User: The target is a DUF7660 domain-containing protein from Bacillota: MKKTLFELVNDVTDEITFLNFINELHKDRLENSDWENNSIESFLEAIHDWGKASINGLEFYEKPDNSWKRCAQILYMGKIYE

The starting minibinder is: SEEEKAQRRIELEHQLFFAAADYYRAERLYNEAVAAGDEESAAFWRQKMKEAMQLAKELHDMLEELEAQ

Predicted complex (target, then binder):
């Protein structure tokens, strides 16, 4: 069964799994129209804004310790964060 | 059962991730409304922040209960 993008974010632990996530995120952009951000400019703005806002985490949501996984979460927000 | 637990954990984590995103979006819109002097919009987005945080708390509690099984 094919893993979802979010499952792939959770699988990220190193450079190889991060690059696999990037490849799948790219495919998702080509195959699906449900993205919140439809330009390079809005994508970059979204990932920066969410990344900055979430630096300290929330009491009920913990930021991952693994930097590759954190980067993958930030990029995933380019799809879903407005 | 372990596979079902793992799938449920992923689902709850994803929903929590969305609830966190809703919180930060509502916070941004709240701050914009305050800066614009739009008291009605500010009250609306403040309520949205509270709703997102309550949902995040509920999801977090569900994850703790799942992990304790």
């Amino acid at each position: 069964m094919k893993k979802t993008l979010f499952e792939l974010v959770n699988d990220v632990t190193d450079e190889i799994t991060f690059l696999n996530f990037i490849n799948e995120l790219h495919k998702d952009r080509l195959e699906n129209s449900d993205w919140e951000n439809n330009s390079i400019e809005s994508f970059l703005e979204a990932i920066h804004d969410w990344g900055k806002a979430s630096i300290n985490g929330l009491e009920f949501y913990e930021k991952p310790d693994n930097s590759w996984k954190r980067c993958a979460q930030i990029l995933y927000m380019g799809k879903i964060y407005e | 059962s372990e596979e079902e637990k793992a799938q449920r954990r992923i689902e709850l984590e994803h929903q929590l991730f969305f609830a966190a995103a809703d919180y930060y979006r509502a916070e941004r819109l709240y701050n914009e409304a305050v800066a614009a002097g739009d008291e009605e919009s500010a009250a609306f987005w403040r309520q949205k922040m509270k709703e997102a945080m309550q949902l995040a708390k509920e999801l977090h509690d569900m994850l703790e209960e799942l992990e304790a099984q």

Model: Every structure and binding effect discussed here is a model's prediction, not a measurement.

User: What does L16F do? Leu16, on the binder's first helix, only grazes target Phe60.

Model: The mutant underperforms the starting design in silico, so the start remains the reference. The model cannot place it reliably on the target, leaving no contacts to explain why.

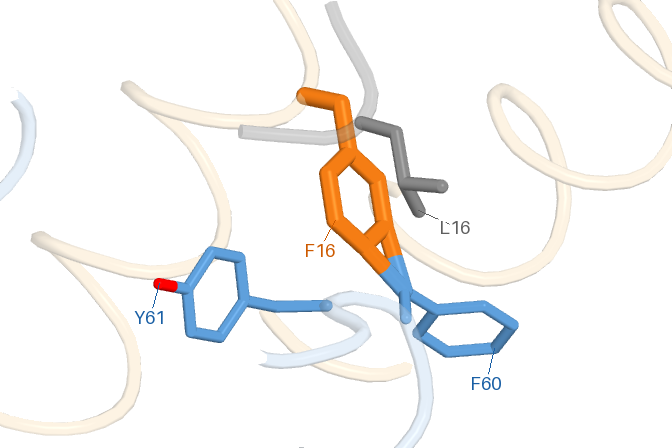
L16F beside target Phe60 and Tyr61, with the old side chain gray, the new one orange and target residues blue. The close-ups each come from a single predicted structure, whose polar contacts are dashed; a bond that most other predictions lack is treated as absent in the text.

User: And K57M, on the second helix, where Lys57 rests against target Phe60?

Model: It is predicted to be tolerated, without a gain, so Lys57 stays. Methionine meets the same ring, suggesting that this contact needs no positive charge.

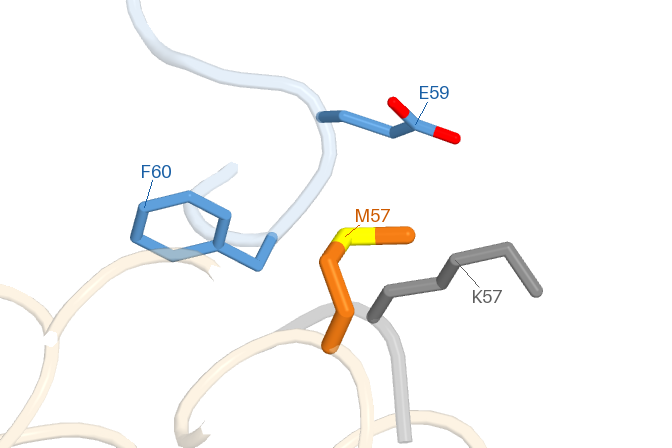
K57M with target Glu59 and Phe60.

User: Binder Ala21, in the first helix, touches target Met77. What about A21P?

Model: This mutant is less likely to bind, by the model, and has no dependable bound structure. Proline lacks the backbone NH that a helix uses for hydrogen bonding, so it may distort this one.

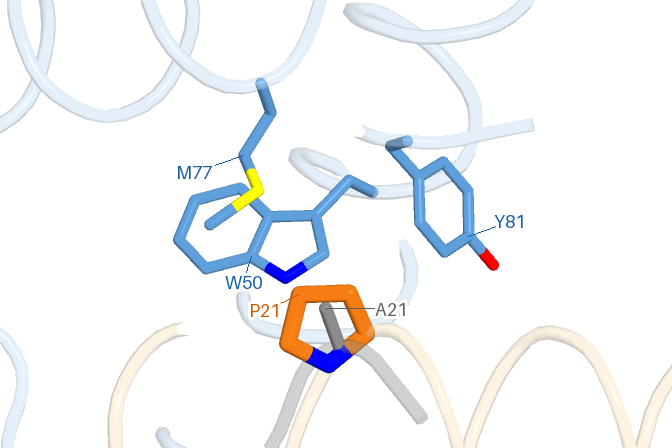
A21P with target Trp50, Met77 and Tyr81.

User: Its neighbor Ala20 hardly reaches target Leu58 and Tyr61. How does A20N fare?

Model: It is predicted to be advantageous and becomes the reference. Asn20 lies against target Trp50 and Tyr61 and hydrogen-bonds to Trp50. Further hydrogen bonds join binder Tyr24 to target Ala53 and Tyr81, and binder Arg28 to Tyr81. The larger side chain probably fills space that alanine leaves empty.

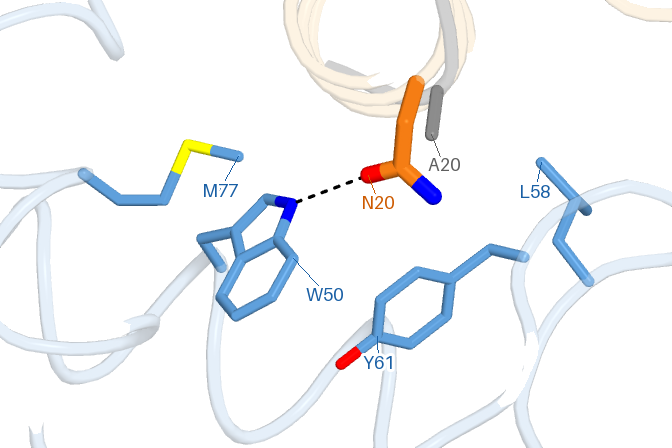
A20N with target Trp50, Leu58, Tyr61 and Met77.

User: What happens with F18I, where the first helix's Phe18 leans on target Ile80?

Model: The mutant outperforms the reference in silico, so F18I is carried forward with A20N. Ile18 only brushes Ile80. Binder Ala21 gains target Tyr81, while Asn20 trades target Trp50 for Leu58 and a hydrogen bond to the Phe60 backbone. Binder Tyr24 loses its bond to target Ala53. Removing the ring may let the helix settle differently, though these mixed changes offer no clear explanation.

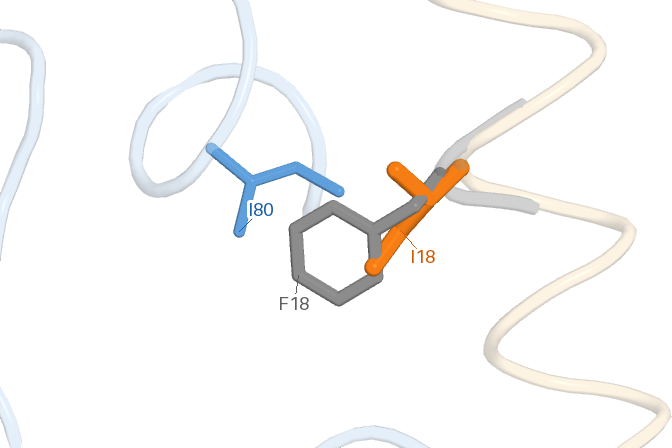
F18I with target Ile80.

User: Earlier in that helix, Glu13 contacts target Phe6. What does E13Y do?

Model: The result is expected to be a much weaker binder. Tyr13 keeps Phe6 and adds target Asn10, but the backbone of binder Arg25 loses a hydrogen bond to target Tyr81. A bulky ring here may shift the helix at a cost farther along.

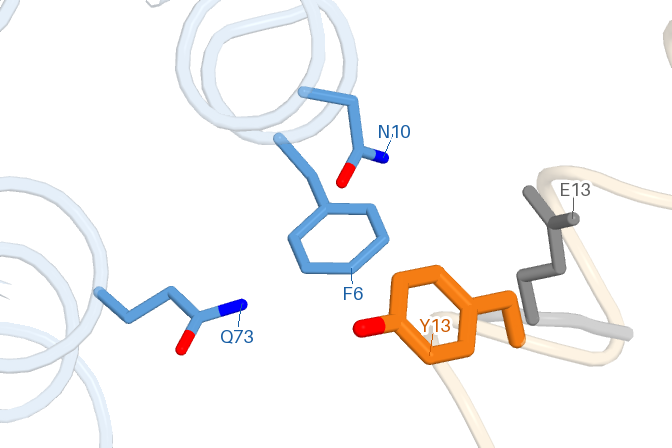
E13Y with target Phe6, Asn10 and Gln73.

User: Tyr24, on the first helix, nestles among target Trp50, Ala53, Ser54 and Leu58 and hydrogen-bonds to the Gly57 backbone. What about Y24S?

Model: That substitution is predicted to be severely damaging. Serine scarcely reaches target Trp50, Ala53, Leu58 and Tyr81. Among other shifts, binder Asn20 and Tyr23 both lose Leu58. Serine keeps a hydroxyl but seems far too small to fill the site.

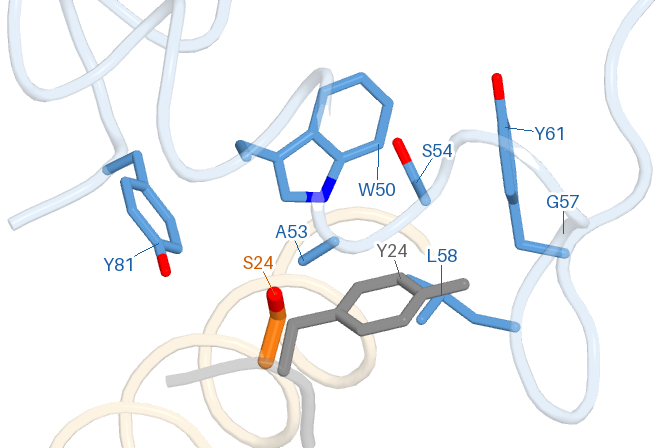
Y24S with target Trp50, Ala53, Ser54, Gly57 and Leu58.

User: And Y24G, removing that same side chain altogether?

Model: By the model, this mutant is far less likely to bind. Gly24 makes only a glancing contact with target Tyr81, and binder Tyr23 again loses target Leu58. The empty site is the likely cause, perhaps compounded by glycine's poor helix propensity.

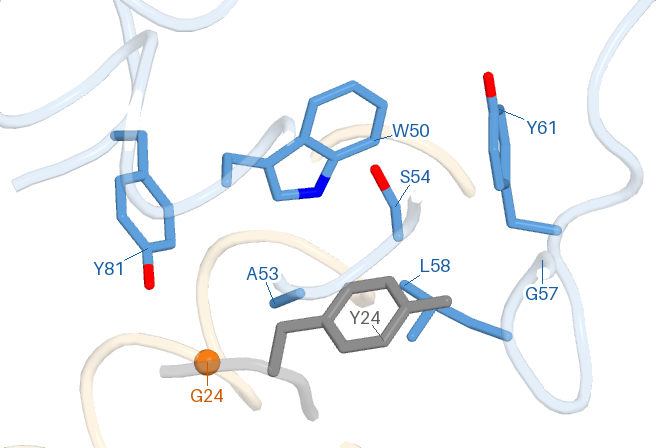
Y24G with target Trp50, Ala53, Leu58 and Tyr81.

User: On the second helix, Ala56 sits against target Phe60. How does A56L compare?

Model: It performs about like the reference in silico and is not kept. Leu56 only skims target Leu58 and Phe60. Contacts elsewhere rearrange, with binder Asn20 hydrogen-bonding to target Trp50 instead of Phe60, and the gains and losses may cancel.

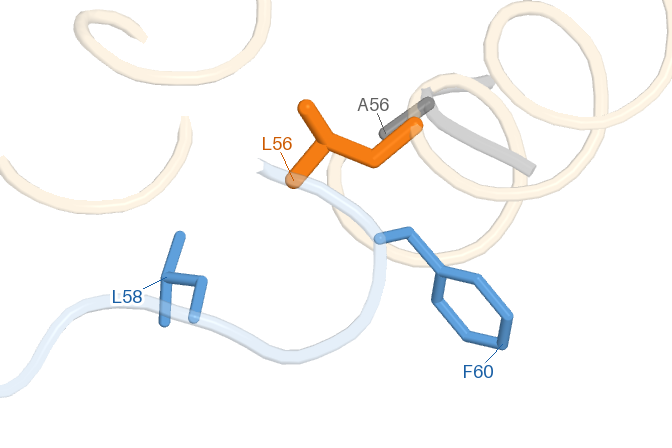
A56L with target Leu58 and Phe60.

User: What about L16W, replacing the binder leucine that lightly touches target Phe60?

Model: A weaker binder is expected. Trp16 reaches target Leu58, Phe60 and Tyr61 and hydrogen-bonds to the Phe60 backbone. However, binder Asn20 loses Leu58 and its own bond to that backbone, and binder Phe17 loses target Tyr76. Since phenylalanine also underperforms, an aromatic ring here may crowd its neighbors.

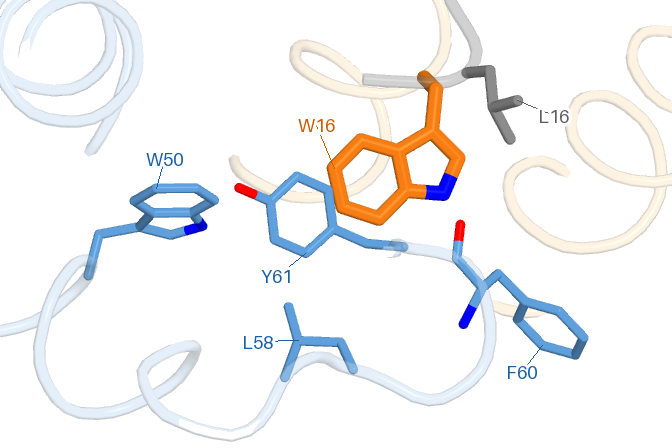
L16W with target Trp50, Leu58, Phe60 and Tyr61.

User: How does Y24W fare, in the site tyrosine occupies between target Trp50 and Leu58?

Model: It is expected to be a stronger binder, and Y24W joins A20N and F18I in the reference. Trp24 retains target Trp50, Ala53, Ser54 and Leu58, adds packing against Gly57 and Tyr61, and hydrogen-bonds to the backbone of Ala53 instead of Gly57. The broader ring probably fills the site better, although binder Phe17 loses target Tyr76 and binder Ala21 loses target Met77.

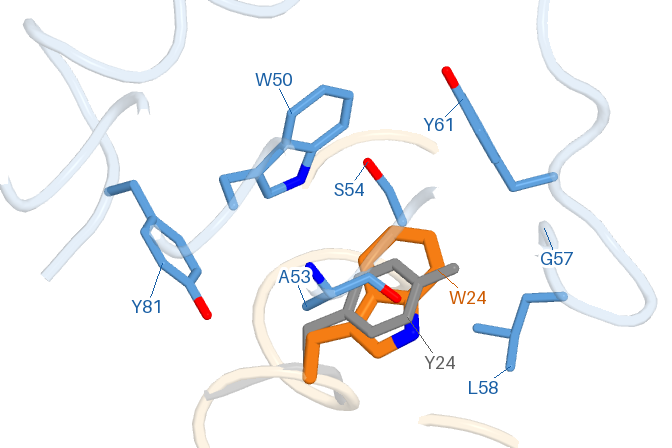
Y24W with target Trp50, Ala53, Ser54, Gly57, Leu58 and Tyr61.

User: K57E reverses the charge of the binder lysine lying against target Phe60. What follows?

Model: Predicted binding hardly changes, and the reference stands. Glutamate touches Phe60 as lysine and methionine do, probably through the carbon chain they share.

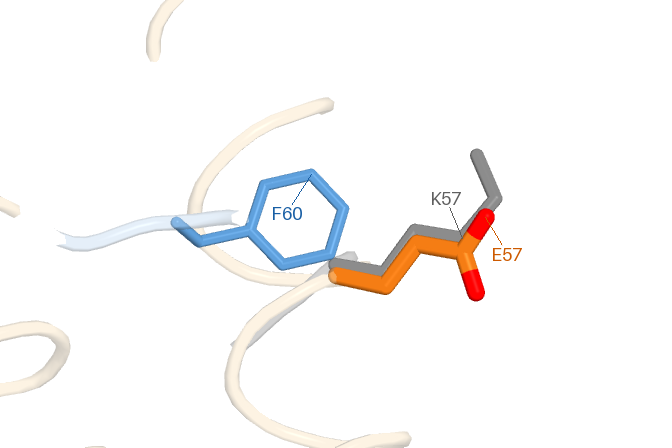
K57E with target Phe60.

User: And E13Q, at the binder glutamate beside target Phe6?

Model: The mutant is about as likely to bind, by the model, so Glu13 stays. Glutamine preserves the Phe6 contact. Set beside the tyrosine result, this suggests that size and shape matter more here than charge.

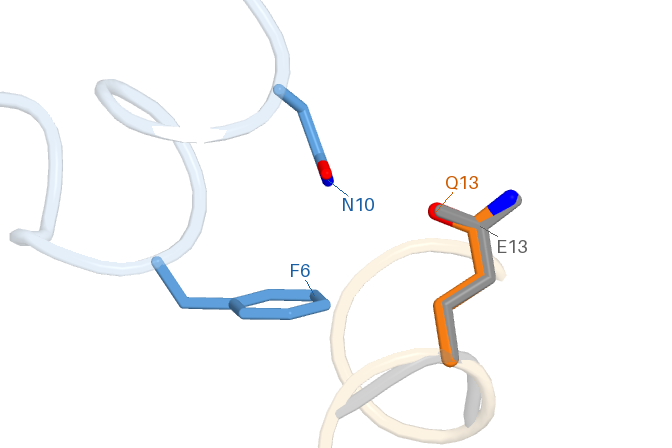
E13Q with target Phe6 and Asn10.

User: Phe17, in the first helix, contacts target Phe6, Trp50, Tyr61, Gln73 and Met77. What does F17A do?

Model: It underperforms by a wide margin in silico. No trustworthy bound arrangement emerges, but alanine presumably cannot span the largely hydrophobic surface that the ring covers.

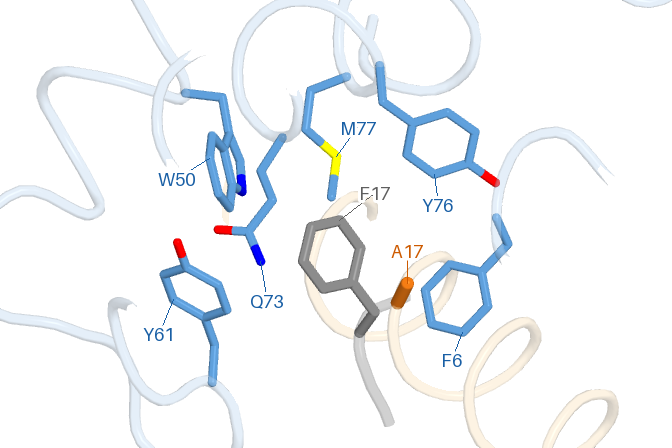
F17A with target Phe6, Trp50, Tyr61, Gln73, Tyr76 and Met77.

User: What about I10E, where the first helix's Ile10 meets target Glu7?

Model: It is predicted to be tolerated, leaving the reference unchanged. Glu10 touches target Phe6 and Glu7 and hydrogen-bonds to the Glu7 backbone. Repulsion between the two nearby carboxylates may offset those gains.

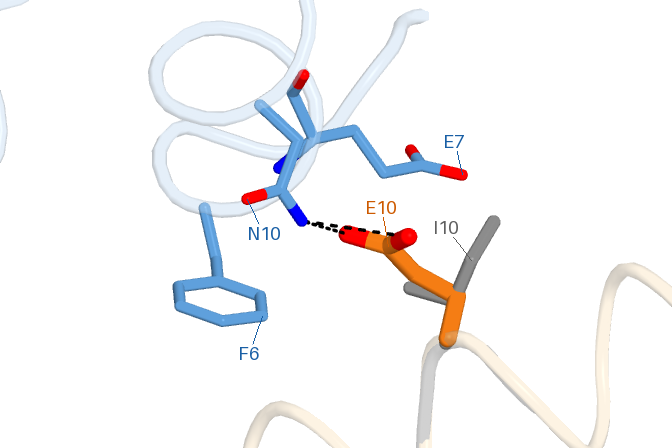
I10E with target Phe6, Glu7 and Asn10.

User: Binder Asn20 now touches target Leu58 and Tyr61 and bonds to the Phe60 backbone. How does N20V compare?

Model: The two are roughly level in silico, so Asn20 stays. Valine rests on Phe60 and has no side-chain hydrogen bond, which suggests that asparagine's bond is replaceable.

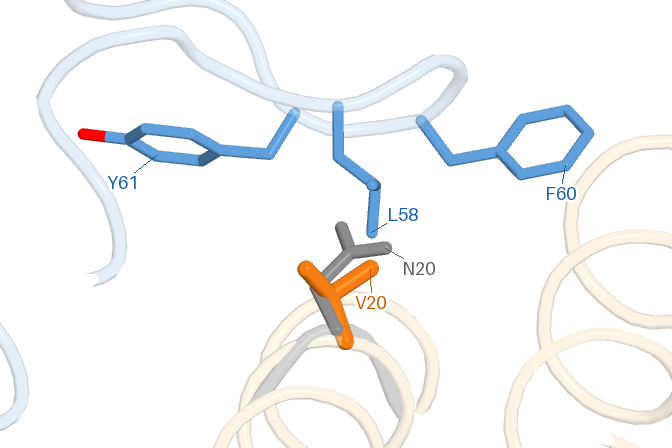
N20V with target Leu58, Phe60 and Tyr61.

User: And N20M, in place of that same asparagine?

Model: It is expected to bind about as well and is not carried forward. Met20 covers target Leu58, Phe60 and Tyr61. Binder Phe17 and Ala21 regain target Tyr76 and Met77 respectively, while binder Trp24 loses target Gly57. Nonpolar packing apparently serves as well here as a polar contact.

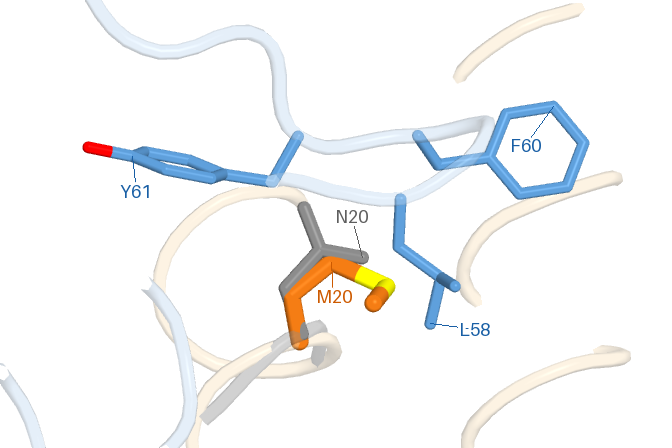
N20M with target Leu58, Phe60 and Tyr61.

User: Which design comes out best overall?

Model: F18I/A20N/Y24W, which by the model is far more likely to bind than the start: SEEEKAQRRIELEHQLFIANADYWRAERLYNEAVAAGDEESAAFWRQKMKEAMQLAKELHDMLEELEAQ

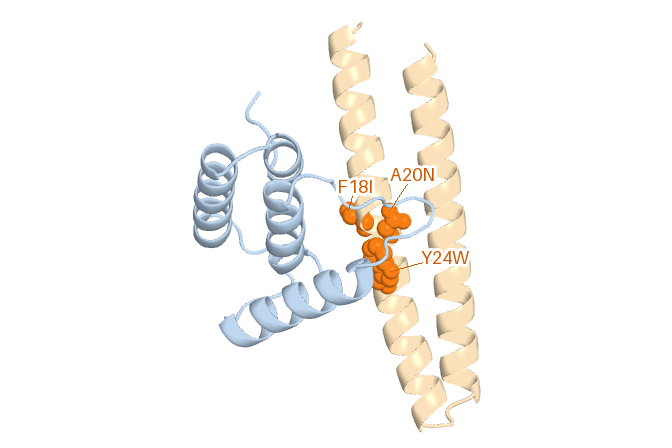
The final complex, with the target pale blue, the binder pale orange and the F18I/A20N/Y24W side chains as orange spheres.

User: What does this target want from a binder?

Model: The predictions favor two aromatic anchors on the first helix. Phe17 covers target Phe6, Trp50, Tyr61, Gln73 and Met77, while a large ring at 24, with tryptophan ahead of tyrosine, sits among target Trp50, Ala53, Ser54 and Leu58. Between the anchors, isoleucine is preferred to phenylalanine at 18. Asparagine is preferred to alanine at 20, where valine and methionine do about as well as asparagine.

Around this core, the modelled second helix surrounds target Phe60 with Met53, Ala56, Lys57 and His60. Binder Arg25 forms a salt bridge with target Glu82, and binder His14 and Arg28 add hydrogen bonds, though no substitution probes these three. Binder positions 10 and 57 accept a change of charge, 13 accepts glutamine and 56 accepts leucine.

The predictions disfavor shrinking either anchor, putting proline at 21, or adding aromatic bulk at 13 or 16, even when the new ring makes more contacts.